User: The target is a DUF3284 domain-containing protein from Bacillota, possibly just one domain of it, and the binder is a nanobody.

Target: MQTTIRLNVNDKDLFEIMERSLLQEVNAQGKKQYKPSDIGKGFSYTKRSGKRQVKVHILNWKKPHLYEARFTSDQDMIEVAYQLDPISDRQVDVTYKEVYRKNGKDKSTFTTRLVEKKAVKQAVRMLKAVEKAIQEDHSS

Starting design: QVQLVETGGGLVQPGGSLRLSCTASGFSISSALLTWYRQAPGKQRELVAVILSKKDSTNYTDSVRGRFTISRDNTKNMVYLQMNSLKPEDTAVYYCNVNFFNSWGQGTQVTVSS

Folding the sequences together gives this model.
């Protein structure tokens, strides 16, 4: 399931927030300090989400335009993609894509499509809230 | 490993206040995107508030704007949600989050009931 929204922000500013969030999560392990240059296609790490261990695998990393990752647990797999297409220095089209699979199978069911639809709506709300916060940062 | 622990929930009467805390262990919050979400029974998880770490710029969902305040304390590595003028509609499990990528803690229950 995917959607495209237009945000009144610069693509690099949005991608920088994504990069910082990712780098902070990766470096939260406390054992090794990764730099932005260490993150890319094929990079992986494990994190805890609730009571579950989740393996994160970076499928694509082409800054400032593409982030794609797979999240795998013992019960499911989620693939997400953020694609940023600049319209101008102040405007970007963001395509969010999510694929949800239960038990590692790529089966589209009514229930899986509902999960994906909910995830797309949440991503849009997050992106719009981040847009407003970025605009507030720039107004001072 | 990243661990987020939400605390400060409880039972409160309408018009009351609560302060939620989110303790982040294993990383610094100084350069992260920080958010609060909530999930009411039978409803989708919804965004409540976001804070960007550089200038502490914020945004809120319309239903809480003017009543809730997100903030952070870098010296304690904590994120807060101050909730004032609470309504029964604010009853939910509240979650903090530090990225775009659907990482969730256990949450903290807030119940607003007379």
């Amino acid at each position: 399931m995917q959607t495209t929204i237009r945000l009144n922000v610069n693509d690099k500013d949005l991608f920088e927030i994504m990069e910082r969030s990712l780098l902070q999560e990766v470096n939260a392990q406390g054992k090794k300090q990764y730099k932005p240059s260490d993150i890319g296609k094929g990079f992986s790490y494990t994190k805890r989400s609730g009571k579950r261990q989740v393996k994160v695998h970076i499928l694509n990393w082409k800054k400032p335009h593409l982030y794609e990752a797979r999240f795998t647990s013992d019960q499911d797999m989620i693939e997400v993609a953020y694609q940023l297409d600049p319209i101008s220095d102040r405007q970007v089209d963001v395509t969010y894509k999510e694929v949800y699979r239960k038990n590692g199978k790529d089966k589209s069911t009514f229930t899986t499509r509902l999960v994906e639809k909910k995830a797309v709506k949440q991503a849009v709300r997050m992106l719009k809230a981040v847009e407003k916060a970025i605009q507030e940062d720039h107004s001072s | 490993q990243v661990q987020l622990v939400e605390t400060g929930g409880g039972l409160v009467q309408p018009g009351g206040s609560l302060r939620l805390s989110c303790t982040a262990s294993g990383f610094s919050i100084s350069s992260a995107l920080l958010t609060w979400y909530r999930q009411a029974p039978g409803k989708q998880r919804e965004l409540v508030a976001v804070i960007l770490s550089k200038k502490d710029s914020t945004n809120y969902t319309d239903s809480v704007r003017g009543r809730f305040t997100i903030s952070r304390d870098n010296t304690k590595n904590m994120v807060y949600l101050q909730m004032n003028s609470l309504k029964p509609e604010d009853t939910a499990v509240y979650y903090c989050n530090v990225n775009f990528f659907n990482s969730w803690g256990q949450g903290t229950q807030v119940t607003v009931s007379s």

How does this design sit?

Advisor: Numbering sequentially along each chain, the nanobody's CDR3 lies between the target's helices and strands, with binder F100 against target I17, M18, Y82, M126 and L127. CDR2 follows the target helix from A129 to D137, and framework residues meet target K118, Q122 and M126. All structures and effects here come from computation, not experiment.

User: What would you expect the first step, S57K/S103W, to do to binding?

Advisor: Probably weaken it. In the baseline, the best design so far, S57 in CDR2 hydrogen-bonds to target D137, and S103 in CDR3 to target E25 and K47. With both serines enlarged, no reliable pose emerges, and neither substitution can be blamed separately.

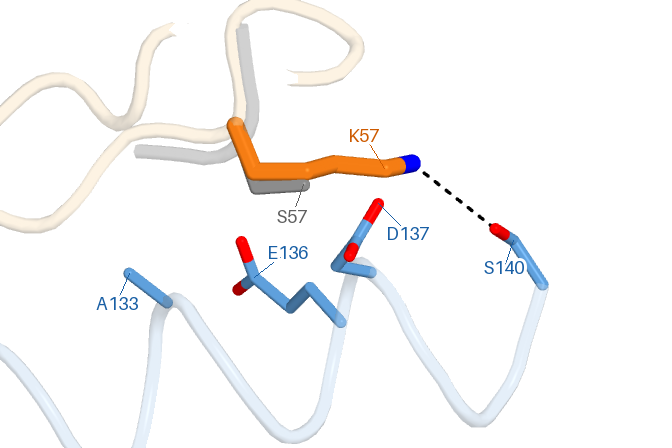
S57K near target A133, E136, D137 and S140, with the old side chain gray, the new orange and the target blue. The close-ups each come from a single predicted structure, whose polar contacts are dashed; a bond that most other predictions lack is treated as absent in the text.

User: Can the S57N variant out-bind the baseline?

Advisor: No, the prediction is a tie. Asparagine gives up serine's hydrogen bonds to target D137 but makes one to the target's A133 backbone, which may compensate.

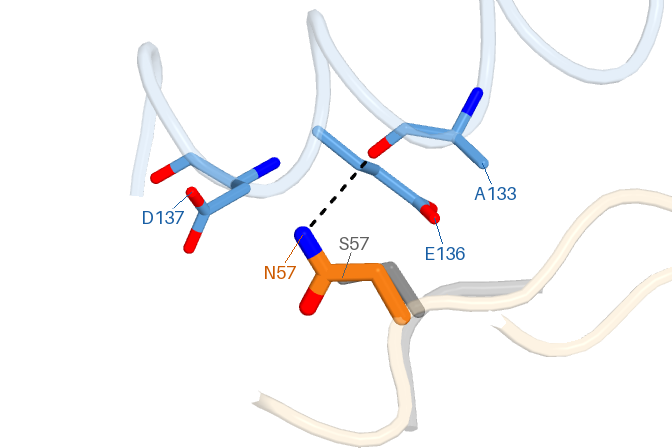
S57N near target A133, E136 and D137.

User: State how T35V, in CDR1, alters the interaction.

Advisor: The modelled interaction is about the same. Valine is shaped like threonine and also rests on target M126, so the hydroxyl seems dispensable.

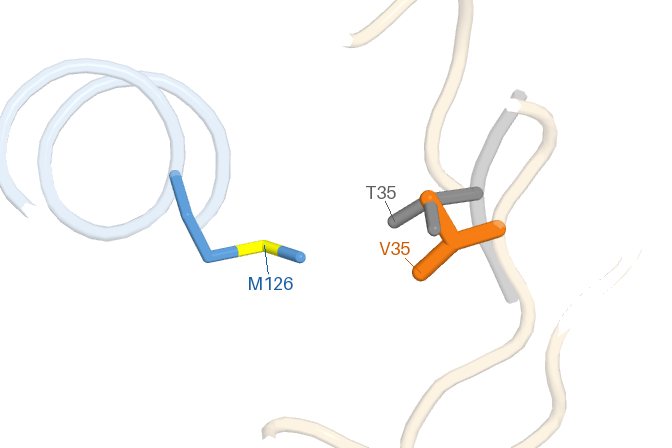
T35V beside target M126.

User: What should N59R, in CDR2, do to binding?

Advisor: Probably weaken it. Both side chains touch target A129 and K132, so the local contacts don't explain the drop. A positive charge beside that lysine may be unfavorable.

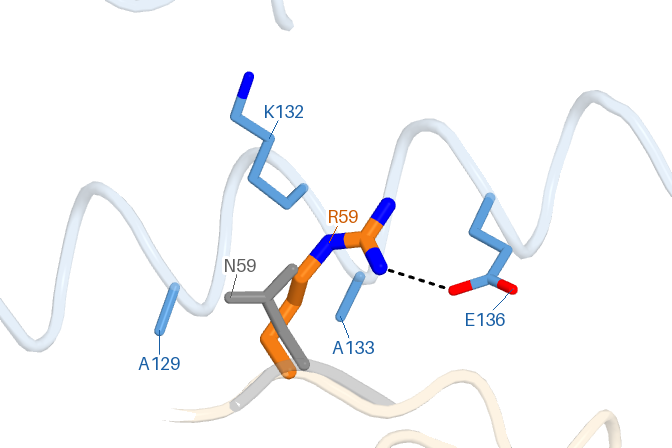
N59R near target A129, K132, A133 and E136.

User: Can G26R, in CDR1, beat the baseline?

Advisor: No, it is predicted to tie. Glycine only grazes target A28, and arginine merely brushes that residue and its neighbors Q29 and G30, as suits a peripheral position.

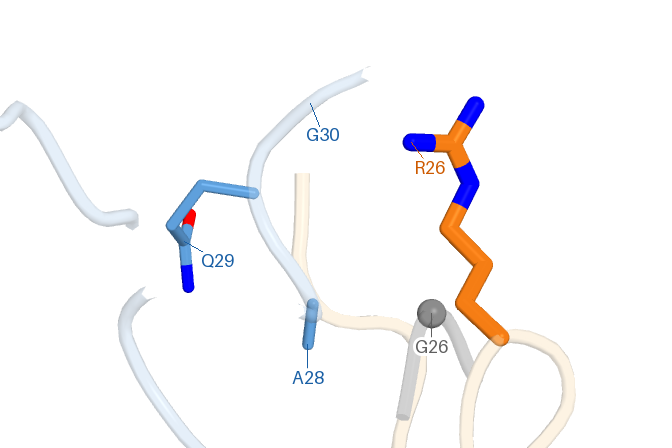
G26R near target A28, Q29 and G30.

User: How does G26R/F100L alter the interaction?

Advisor: The computed interaction is diminished. In CDR3, leucine keeps target M18 and M126 but loses phenylalanine's contacts with I17, Y82 and L127. Since G26R alone is neutral, the likely cause is an underfilled hydrophobic pocket.

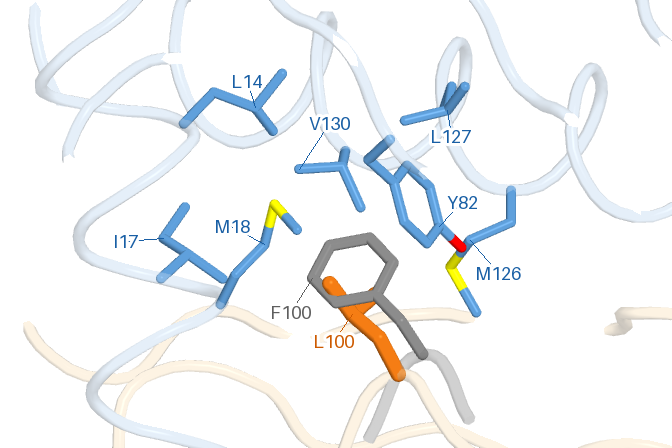
F100L among target I17, M18, Y82, M126 and L127.

User: What do you expect from F101Y, in CDR3?

Advisor: Probably no real change in binding. Tyrosine keeps the ring's contacts with target L22, Y67 and F71 and adds a hydrogen bond to the target's M18 backbone, without evident benefit.

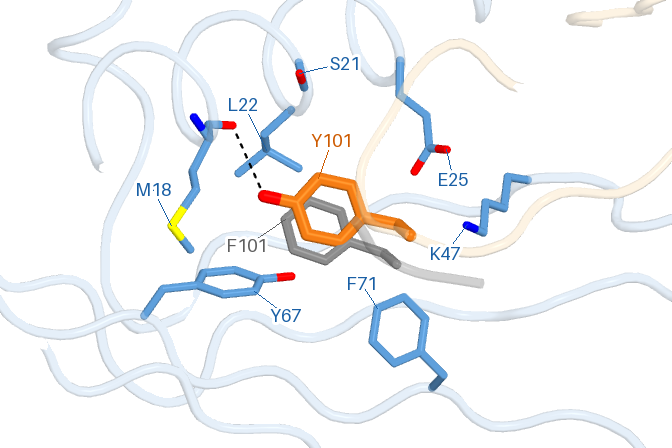
F101Y among target M18, L22, Y67 and F71.

User: Can L52M/F101L out-bind the baseline?

Advisor: No, they come out level in the model. In CDR2, methionine covers target I17, A133 and I134 as leucine does. Binder L101 trades target Y67 and F71 for S21 and E25 while keeping L22, suggesting that a ring is optional there.

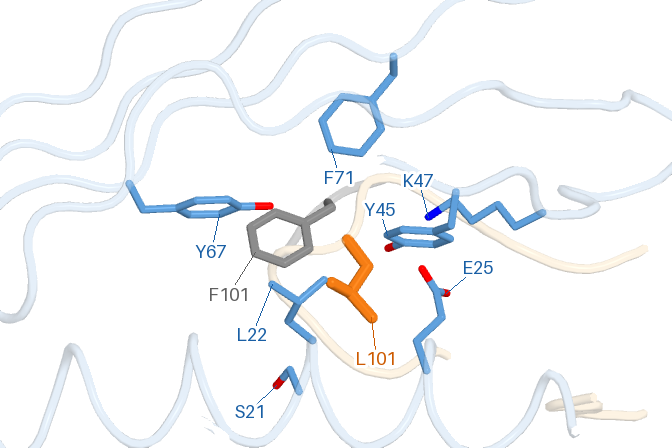
F101L among target S21, L22, E25, Y67 and F71.

User: State how F100Y affects the interaction.

Advisor: It is predicted to be diminished, and the pose becomes uncertain. The added hydroxyl may be hard to accommodate among the largely nonpolar target side chains surrounding phenylalanine.

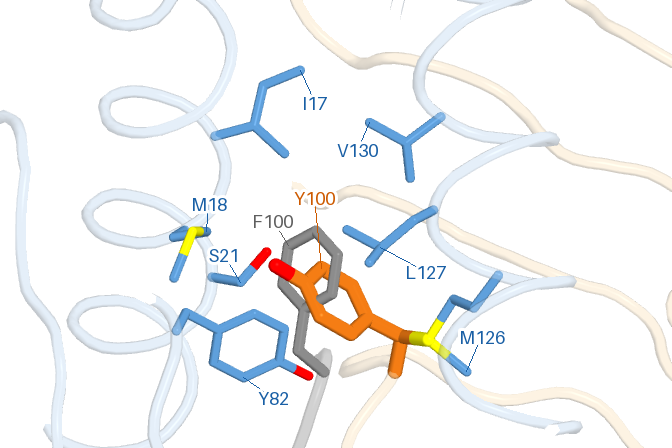
F100Y near target I17, M18, Y82, M126 and L127.

User: What would F100V do to binding?

Advisor: Probably weaken it greatly. There is no dependable pose to inspect, but valine is presumably too short to fill the pocket that phenylalanine spans.

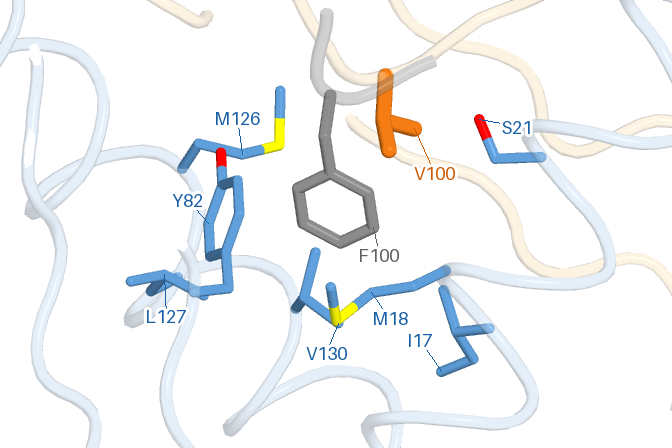
F100V near target I17, M18, Y82, M126 and L127.

User: Can L52F outdo the baseline?

Advisor: No, a tie is predicted. The ring keeps leucine's contacts with target I17 and A133 but loses I134, so extra bulk apparently adds nothing.

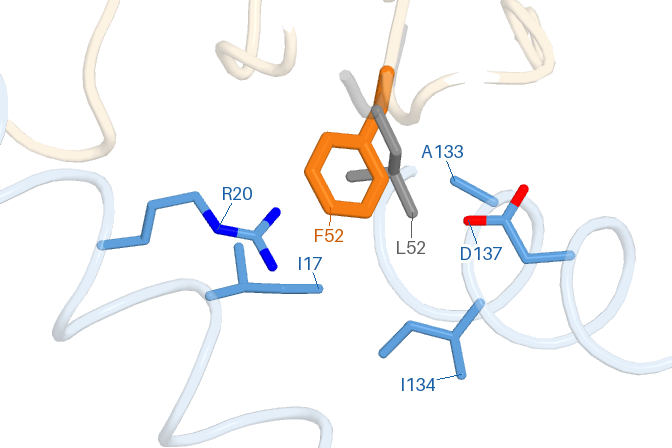
L52F near target I17, A133 and I134.

User: How does N59E/F100Y change the interaction?

Advisor: The predicted interaction is greatly diminished, with no trustworthy pose. F100Y alone costs less, so glutamate probably adds harm, even though the asparagine it replaces touches the positive target K132.

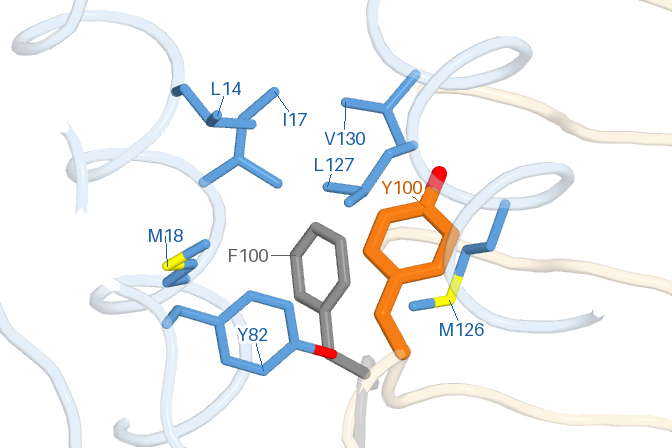
F100Y, from the double substitution, near target I17, M18, Y82 and M126.

User: What would you expect of S53F, in CDR2?

Advisor: Probably stronger binding, so it joins the baseline. Serine has no lasting target contact, whereas phenylalanine lies against target R20. An aromatic face suits arginine's long chain and flat, charged end, which may explain the gain, though other contacts shift too.

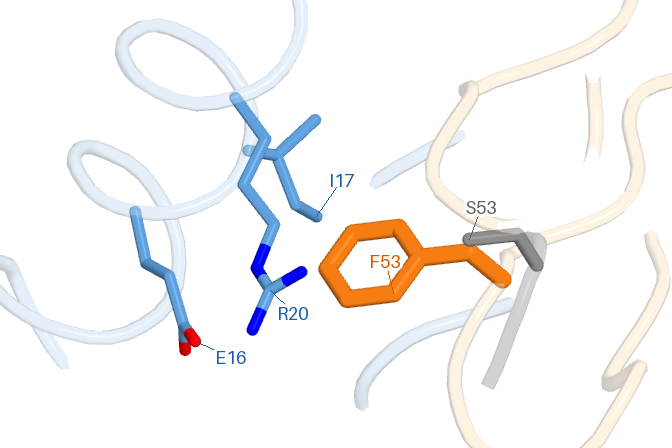
S53F near target E16, I17 and R20.

User: Can L33M/F101M out-bind this baseline?

Advisor: Yes, it is predicted to, and both substitutions carry forward. In CDR1, M33 keeps leucine's contacts with target I17 and V130 but drops M126. Binder M101 keeps target S21, L22 and Y67, leaves M18 and Y82, and gains E25 and a backbone hydrogen bond to K47. Flexible side chains may fit better, but neither substitution is tested alone.

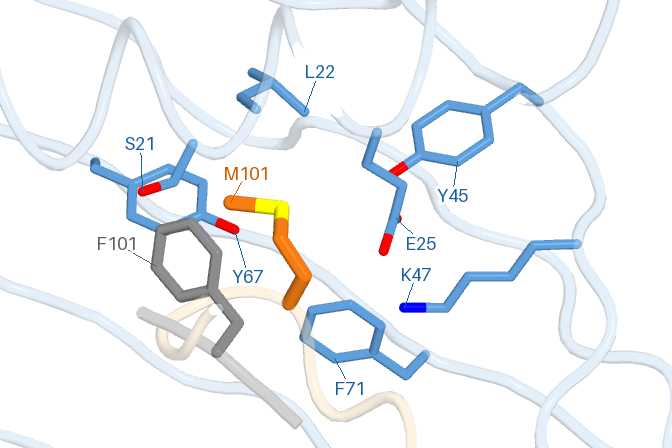
F101M among target S21, L22, E25, K47 and Y67.

User: State how S103T alters the interaction.

Advisor: The modelled interaction is enhanced, and threonine enters the baseline. Serine by now only skims the target, while threonine hydrogen-bonds to target E25 and K47. Its methyl group may hold the hydroxyl in place. Binder V2 also gains a backbone hydrogen bond with target R48.

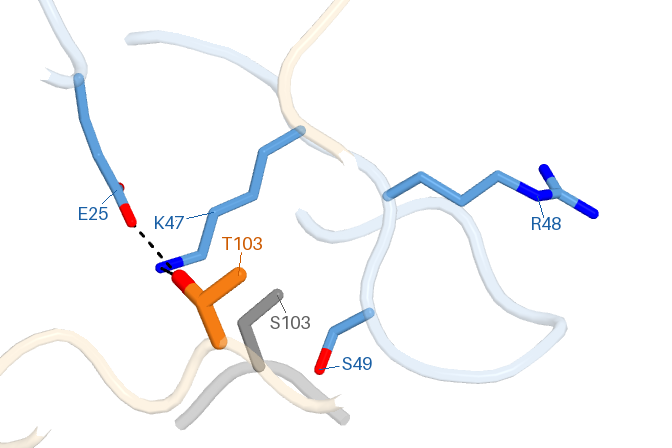
S103T near target E25, K47, R48 and S49.

User: What should M101G do to binding?

Advisor: Probably weaken it. Methionine's contacts with target S21, L22, E25 and Y67 disappear, as does the backbone hydrogen bond to K47. Glycine offers no side chain for packing and may loosen CDR3.

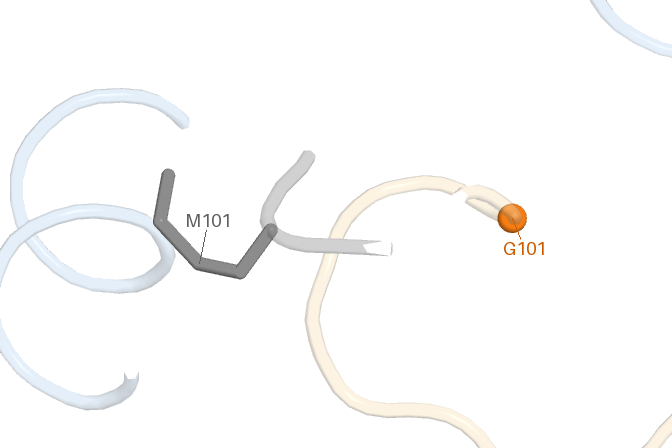
M101G, with the old binder laid onto the new pose and no target residue close enough to draw.

User: Can T103L beat the baseline?

Advisor: No, it falls far short in the prediction. Leucine touches target K47 and F71 but cannot make threonine's hydrogen bonds to E25 and K47. That charged pair seems to favor a small polar partner.

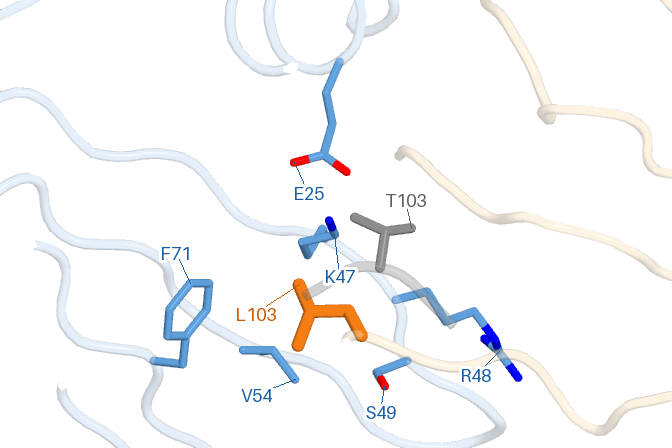
T103L near target E25, K47 and F71.

User: How does N59L alter the interaction?

Advisor: The computed interaction is greatly diminished. Leucine keeps target K132 but loses A129, and the binder's N-terminus lets go of target K47 and R48. With arginine and probably glutamate also unfavorable, a compact, neutral, polar side chain seems preferred.

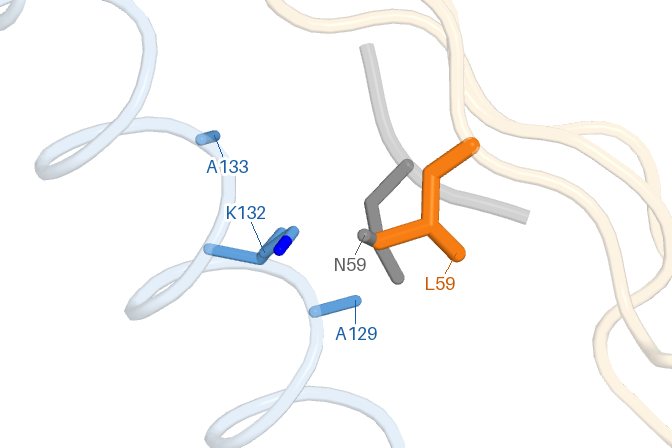
N59L near target A129, K132 and A133.

User: Which design is best overall?

Advisor: L33M/S53F/F101M/S103T, predicted to bind far better than the start, with a confidently modelled interface.

Final design: QVQLVETGGGLVQPGGSLRLSCTASGFSISSAMLTWYRQAPGKQRELVAVILFKKDSTNYTDSVRGRFTISRDNTKNMVYLQMNSLKPEDTAVYYCNVNFMNTWGQGTQVTVSS

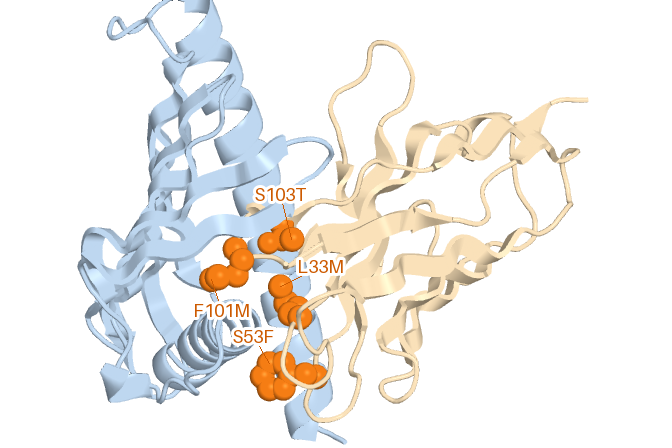
The final complex, with the target pale blue, the binder pale orange and the changed side chains as orange spheres.

User: What does this target want from a binder?

Advisor: The predictions favor phenylalanine at binder position 100, filling the pocket of target I17, M18, Y82, M126 and L127, and another at 53, against target R20. Position 101 needs a sizeable hydrophobic side chain against target L22, with methionines there and at 33 favored as a pair. Threonine at 103 suits target E25 and K47, and asparagine at 59 suits target A129 and K132. Binder position 52 accepts several hydrophobic residues, and 57 takes serine or asparagine.

The predictions argue against shrinking the side chain at 100 or adding a hydroxyl to it, removing the side chain at 101, placing a bulky hydrophobic residue at 103, and putting a charged residue or leucine at 59.